How do you get a small helical protein to hold on to a surface where long, charged arginines sit among glycines, serines and prolines? Such a site mixes flexible side chains with exposed backbone, and any polar group that a binder buries there gives up water and needs a new partner. Our target is an Rrf2 family protein from Actinomycetes.

Here is the target: MSRSTNTRFAVAVHVLTYLAGLDDRAAGSEELARSANVNPVYIRQVMGPLRGAGLVRSKPGVHGGWALALLPHDIPLDRVWTLLQGDDPVLGLHGPDPGCATGRSVQRSLIDLDREVADAITARLHAVTVADLLSAVREGTS

And here is the starting binder: SDAFYAMASRAFDEIDGYIEAGDEEGIYAYLAELFKKEGLSEAAVQQFKKELREDFKATGTVSDELAERILTRIDEIFKAQ

This is the structural model for those sequences.
Amino acid sequence: MSRSTNTRFAVAVHVLTYLAGLDDRAAGSEELARSANVNPVYIRQVMGPLRGAGLVRSKPGVHGGWALALLPHDIPLDRVWTLLQGDDPVLGLHGPDPGCATGRSVQRSLIDLDREVADAITARLHAVTVADLLSAVREGTS
Amino acid sequence: SDAFYAMASRAFDEIDGYIEAGDEEGIYAYLAELFKKEGLSEAAVQQFKKELREDFKATGTVSDELAERILTRIDEIFKAQ
């Protein structure tokens, strides 16, 4: 069963925050999967886009695995959201009968609303960085 | 099986690391040792290839040319065992 885009975002944020807490140490997909409570295959599916965008990097060998490629304060959450959302609508748009006037009008209205919702999401997420989440982790574990 | 997917996940991590380091021969040396160590059957190697192909598609960071070269070499590596 496929996970939603929102679930991918949550796992990606979890992984980035986890890696941020490791400083220089890398972590393999199994370690990340245990932390995020998902299977390692799903971790790799999430990590692919993050690597392609330069947010994480990979190294081989005994001390290899995944590590952040940017400082935690240089990773605002809207960057992660936009990367994983791509061009997909937030509101889930359907394909109405093109001969239906109601269908065409509703589809156009939902496209406009989806743009406004997407802008609001990214604006809010821009205010939060991986460094902010790491700080919250450290305050909760003292 | 959980053991198979754990082995595959670790192998896919290693492959990504070698690709990022620009060390394609490191991939083949690693896989040769892995297949020998794990004693994989032909069926298991073909399942490994299937999962790796899906992983390349899912990550999108490996060119089609490189992906097919790696998948082809896996057959050669296994046959040399």
């Amino acid at each position: 069963m496929s996970r939603s885009t929102n679930t991918r975002f949550a796992v990606a944020v979890h992984v980035l925050t986890y890696l941020a807490g490791l400083d220089d140490r890398a972590a393999g997909s199994e370690e990340l999967a245990r932390s995020a409570n998902v299977n390692p295959v799903y971790i790799r599916q999430v990590m692919g886009p993050l690597r392609g965008a330069g947010l994480v990097r990979s190294k081989p060998g005994v001390h290899g695995g995944w590590a952040l490629a940017l400082l935690p304060h240089d990773i605002p959450l809207d960057r992660v959201w936009t990367l994983l959302q791509g061009d997909d609508p937030v509101l889930g748009l359907h394909g109405p009968d093109p001969g239906c006037a109601t269908g065409r009008s509703v589809q156009r209205s939902l496209i406009d609303l989806d743009r406004e919702v997407a802008d609001a999401i990214t604006a809010r997420l821009h205010a939060v960085t991986v460094a902010d989440l790491l700080s919250a982790v450290r305050e909760g574990t003292s | 099986s959980d053991a198979f997917y754990a082995m595959a996940s670790r192998a896919f991590d290693e492959i990504d690391g070698y690709i990022e380091a620009g060390d394609e021969e490191g991939i083949y040396a690693y896989l040769a040792e892995l297949f020998k160590k794990e004693g994989l059957s032909e069926a298991a190697v073909q399942q490994f290839k299937k999962e790796l192909r899906e992983d390349f598609k899912a990550t999108g960071t490996v060119s089609d040319e490189l992906a097919e070269r790696i998948l082809t070499r896996i057959d050669e590596i296994f046959k040399a065992q």

The structures are models, and whether binding goes up or down is a computed prediction that no measurement has checked. In each round, we make swaps in the incumbent, the best binder so far, and compare the result with it.

## Round 1: position 58

A58V leaves predicted binding about where it was. In the binder's third helix, alanine only grazes target Q45, while valine rests against it. The extra contact brings no evident benefit, so we keep the starting design.

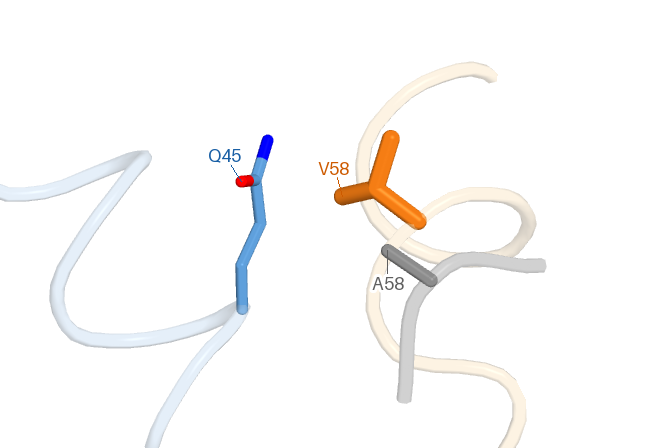
A58V beside target Q45, with the old side chain in gray, the new one in orange and the target's residues in blue. These views use one predicted model apiece and draw its polar contacts as dashes; a bond that most other predictions lack is treated as absent in the text.

## Round 2: position 14

E14M is predicted to weaken binding. This first-helix glutamate lies against target P60 and hydrogen-bonds to the backbone of G61. Methionine touches G61 but loses that bond, and binder Y18 and E20 slip off target P60 and R57. A polar anchor probably helps seat the helix against this loop.

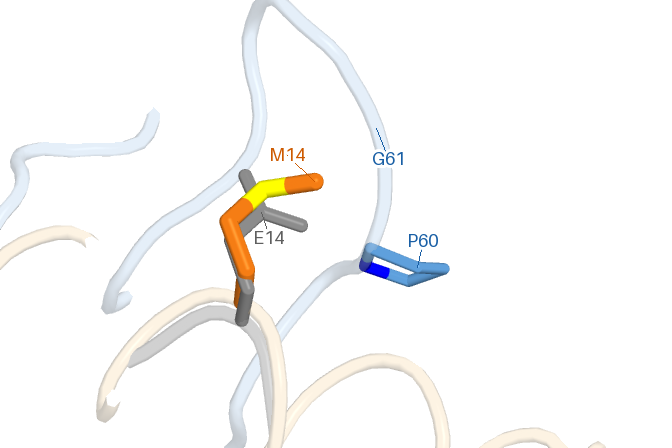
E14M with target P60 and G61.

## Round 3: position 34

L34V gives a predicted gain and becomes the incumbent. Neither residue, here in the second helix, keeps contact with the target. Elsewhere, binder A58 settles against target Q45, T59 moves from target G48 to R44, and D16 loses its salt bridge to target R51. The smaller side chain may adjust how the helices fit together, but the contacts don't explain the gain.

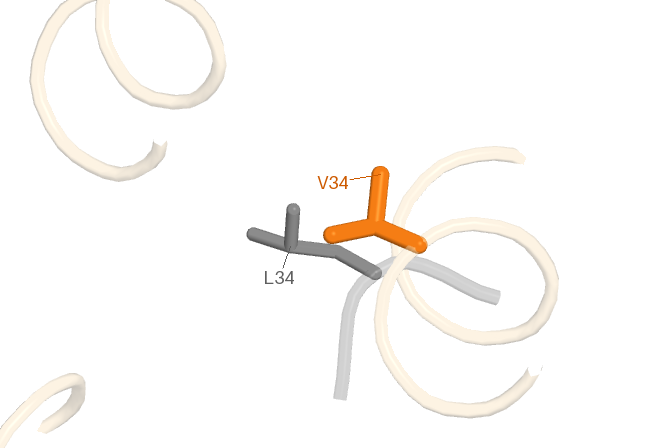
L34V, with no target residue near enough to draw.

## Round 4: positions 18, 55 and 59

Together, Y18M, D55Q and T59E produce a large predicted loss. Methionine still lies on target P60, as tyrosine did. Glutamine trades the salt bridge with target R44 for a hydrogen bond and packing, while the new glutamate leaves threonine's place on R44 to pair with target R51. Losing the charge at 55 may be costly, but we can't apportion the blame.

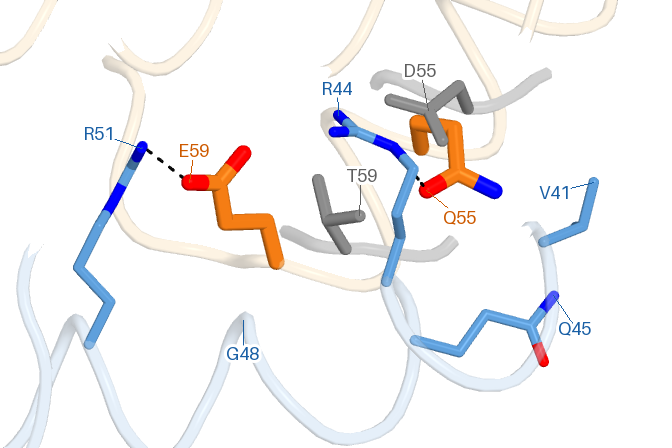
D55Q and T59E near target R44, G48 and R51.

## Round 5: position 14

E14K makes a much poorer predicted binder. Lysine still hydrogen-bonds to the backbone of target G61, yet loses glutamate's packing against P60 and G61, and binder E20 loses its salt bridge to target R51. So a hydrogen bond alone seems insufficient. With methionine also falling short, glutamate's charge and fit probably both matter.

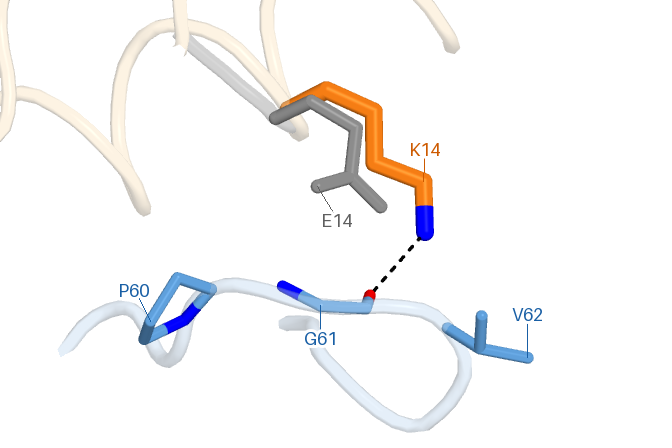
E14K beside target P60, G61 and V62.

## Round 6: positions 33, 59 and 61

The combination of E33K, T59Q and T61N is predicted to strengthen binding. Position 33, in the second helix, has no lasting target contact before or after. Glutamine at 59 lies against target G48, where threonine lay against R44. In the following loop, asparagine turns a glancing contact into a hydrogen bond to the G48 backbone, and binder D16 regains its salt bridge to target R51.

Amides plausibly suit a glycine, whose backbone is easy to approach, though no single swap can claim the credit. All three join L34V in the new incumbent.

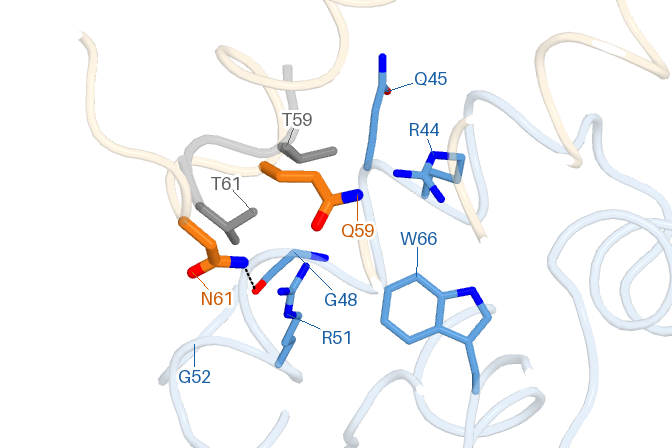
T59Q and T61N near target R44, G48 and R51.

## Round 7: position 12

F12Y brings a predicted loss. Like phenylalanine, tyrosine in the first helix rests on target R44 and hydrogen-bonds to it through the backbone. However, binder Q59 and N61 both let go of target G48, with Q59 turning to R44 and R51. The added hydroxyl may disturb the neighboring contacts.

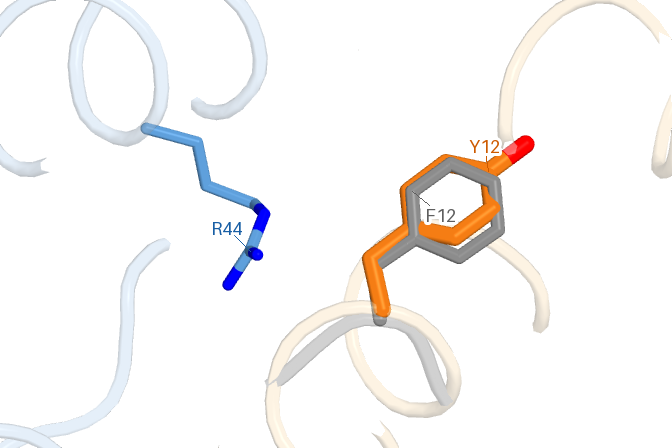
F12Y against target R44.

## Round 8: position 58

With A58G, predicted binding is essentially unchanged, and alanine stays. Both residues only brush target Q45. Since valine made little difference earlier, this position probably contributes little to the interface.

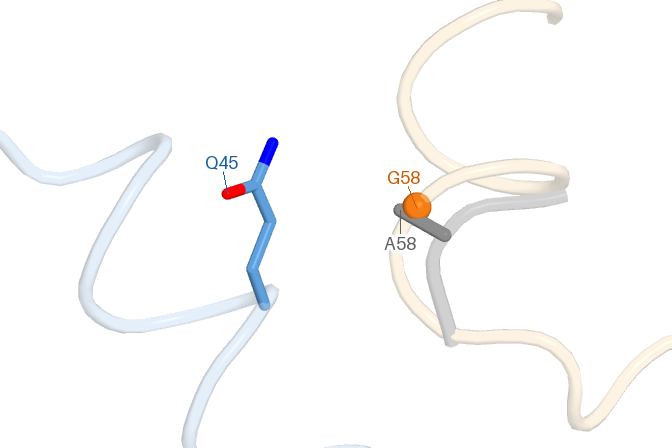
A58G near target Q45.

## Round 9: position 59

Q59D is predicted to weaken binding sharply. Aspartate gives up glutamine's contact with target G48 and forms a salt bridge with R51. Meanwhile, binder E20 loses its own bridge to R51, and D16 loses a backbone hydrogen bond to it. The new acid seems to compete for an arginine that already has partners.

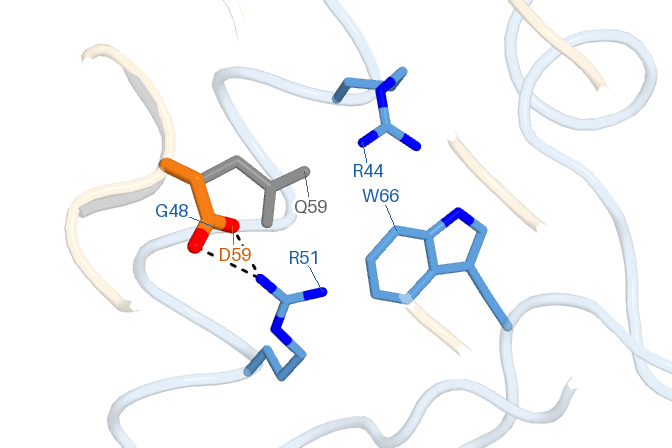
Q59D with target R44, G48 and R51.

## Round 10: position 20

E20D comes out roughly level in predicted binding, so the incumbent stands. At this first-helix position, aspartate preserves the salt bridge to target R51 and the hydrogen bond to the S58 backbone, while shedding glutamate's packing on R57 and S58. That suggests the carboxylate matters more than the chain's length.

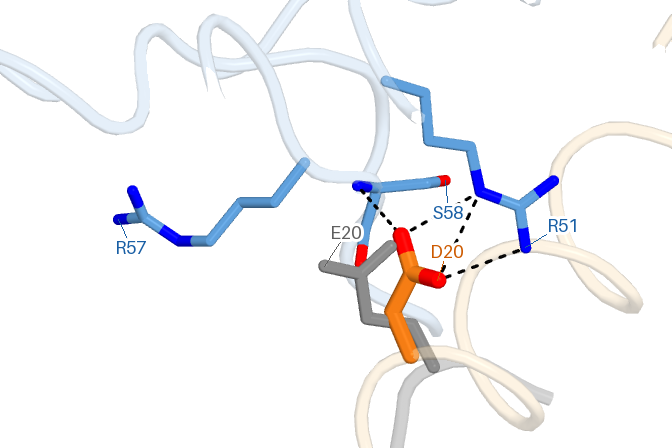
E20D with target R51, R57 and S58.

## Round 11: position 59

For Q59L, we see a large predicted loss. Leucine lies against target R44 in place of glutamine's contact with G48, and binder N61 loses its hydrogen bond to the G48 backbone. Taken with aspartate, this suggests a preference for a polar but uncharged side chain.

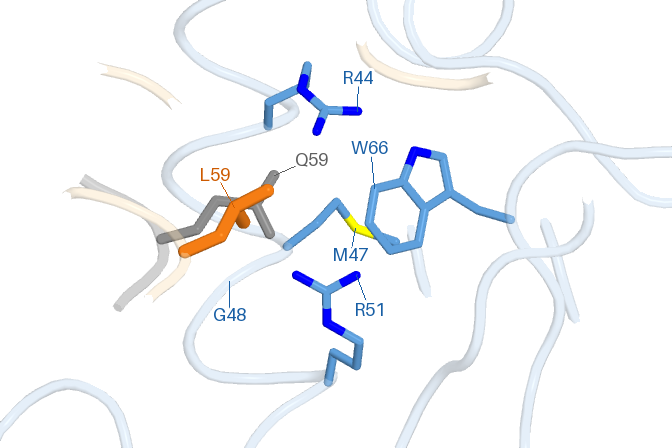
Q59L among target R44, M47, G48 and R51.

## Round 12: position 55

D55R yields a far poorer predicted binder. The third-helix aspartate forms a salt bridge with target R44; with arginine, the model can't place the binder reliably, so we have no new contacts to read. Repulsion between the arginines is a likely cause, perhaps along with the added bulk.

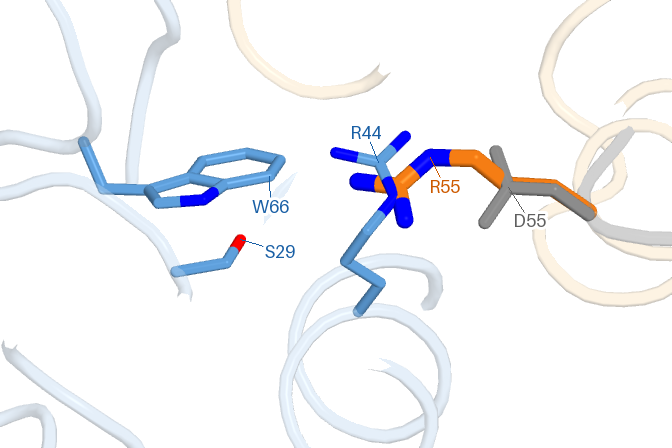
D55R, laid onto the earlier design's pose, near target S29, R44 and W66.

## Round 13: position 6

A6I is predicted to weaken binding. Early in the first helix, both side chains only skim target E30, and binder R10 actually gains a salt bridge to that residue. The contacts offer no clear reason for the loss.

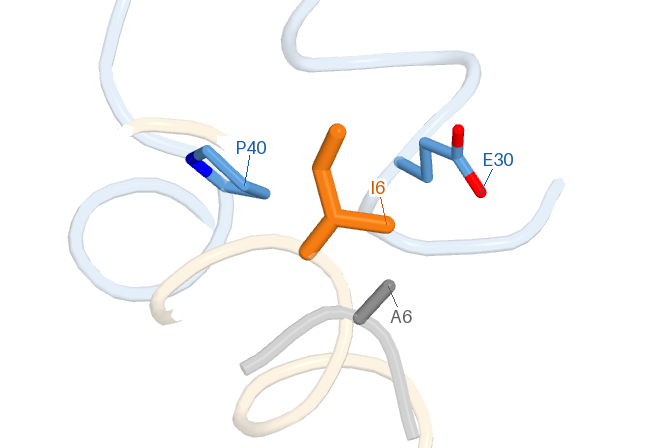
A6I near target E30 and P40.

## Round 14: positions 18, 19 and 55

Y18P, I19V and D55E together give a steep predicted loss. In the incumbent, Y18 rests on target P60, I19 grazes R51 and D55 pairs with R44; the variant has no dependable pose. Proline lacks the backbone NH that a helix uses for hydrogen bonding, making it a natural suspect, but these swaps aren't tested separately.

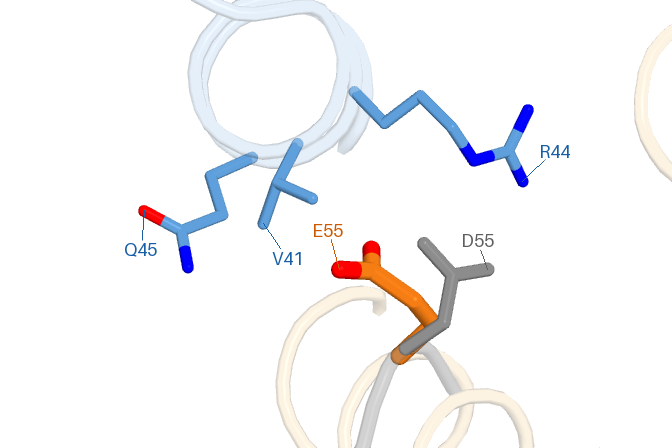
D55E, laid onto the earlier design's pose, near target V41, R44 and Q45.

## Round 15: position 12

F12W is a much poorer predicted binder. Tryptophan keeps phenylalanine's packing and backbone hydrogen bond with target R44, so those contacts don't account for the drop. As tyrosine also loses ground, the space may best suit a ring that is no larger than phenylalanine's and has no polar atoms.

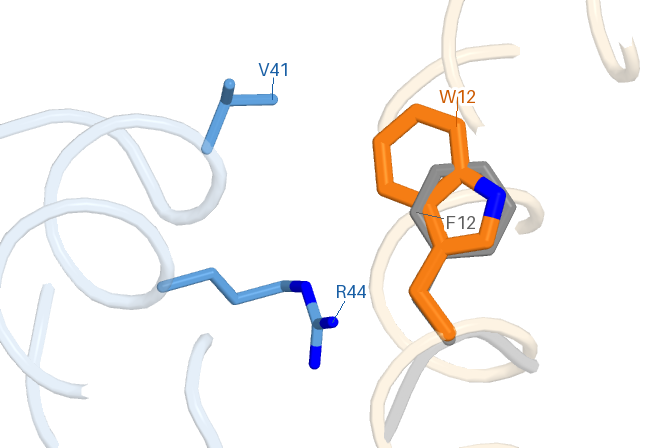
F12W beside target V41 and R44.

## Round 16: position 16

D16Y results in a predicted loss. From the first helix, aspartate forms salt bridges with both target R44 and R51. Tyrosine only lies against R44, and binder F12 loses its backbone hydrogen bond to that arginine. A neutral ring apparently can't replace an acid shared between positive charges.

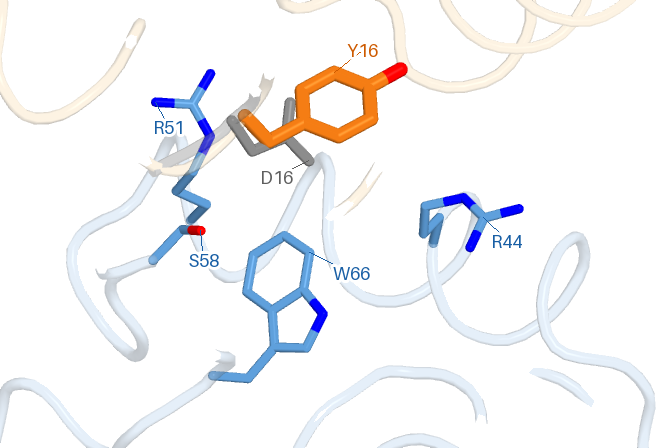
D16Y with target R44, R51, S58 and W66.

## Round 17: position 20

E20N is predicted to weaken binding greatly. Asparagine hydrogen-bonds to target S58 but loses the salt bridge to R51. The binder also shifts: its Y5 meets target N39, P40 and V41, while its E14 loses its hold on target P60 and the G61 backbone. Aspartate is nearly the same size and was tolerated, which points to the missing charge.

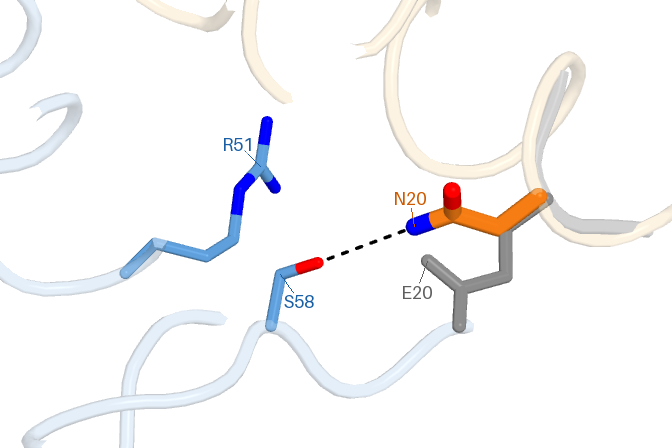
E20N with target R51 and S58, the old binder laid onto the new pose.

## Round 18: positions 13, 18 and 20

D13Q, Y18I and E20R combine for a large predicted loss. Beforehand, D13 hydrogen-bonds to target S29 and pairs with R44, Y18 lies on P60, and E20 pairs with R51. Afterward, no trustworthy pose emerges. Removing acids and adding an arginine opposite the target's arginines is a plausible cause, though each swap's share is unknown.

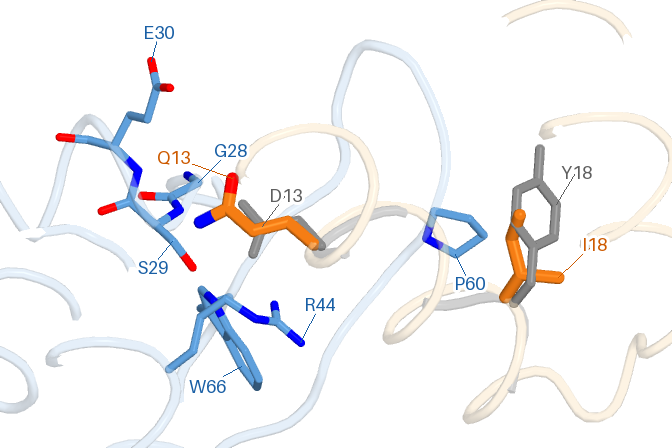
D13Q and Y18I, laid onto the earlier design's pose, near target S29, R44 and P60.

## What this target wants

The best design overall is the round 6 incumbent, carrying E33K, L34V, T59Q and T61N. It is a far better predicted binder than the start, and its interface is modelled with confidence.

Here is its sequence: SDAFYAMASRAFDEIDGYIEAGDEEGIYAYLAKVFKKEGLSEAAVQQFKKELREDFKAQGNVSDELAERILTRIDEIFKAQ

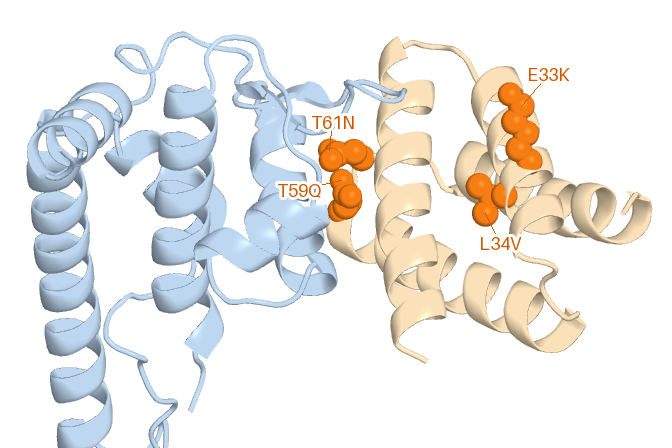
The final complex, with the target in pale blue, the binder in pale orange and the side chains that differ from the start as orange spheres.

Above all, the predictions favor well-placed acids facing target R44 and R51. Binder D13 and D55 pair with R44, D16 spans both arginines, and either glutamate or aspartate at 20 links R51 with the S58 backbone. They also favor phenylalanine at 12 against R44, and glutamate at 14 against the target's P60 and G61. Binder Y18 rests on P60 too, although neither it nor D13 is ever changed alone.

Near target G48, the favored design has neutral amides at 59 and 61, which arrive together with K33. Away from the interface, valine is preferred to leucine at 34, while position 58, at the rim, accepts glycine, alanine or valine.

The predictions argue against neutralizing the acids at 14, 16 or 20, putting a positive charge at 14 or 55, enlarging the ring at 12, or using isoleucine at 6. They also disfavor leucine or aspartate at 59: even on this arginine-rich surface, another salt bridge can cost more than it brings.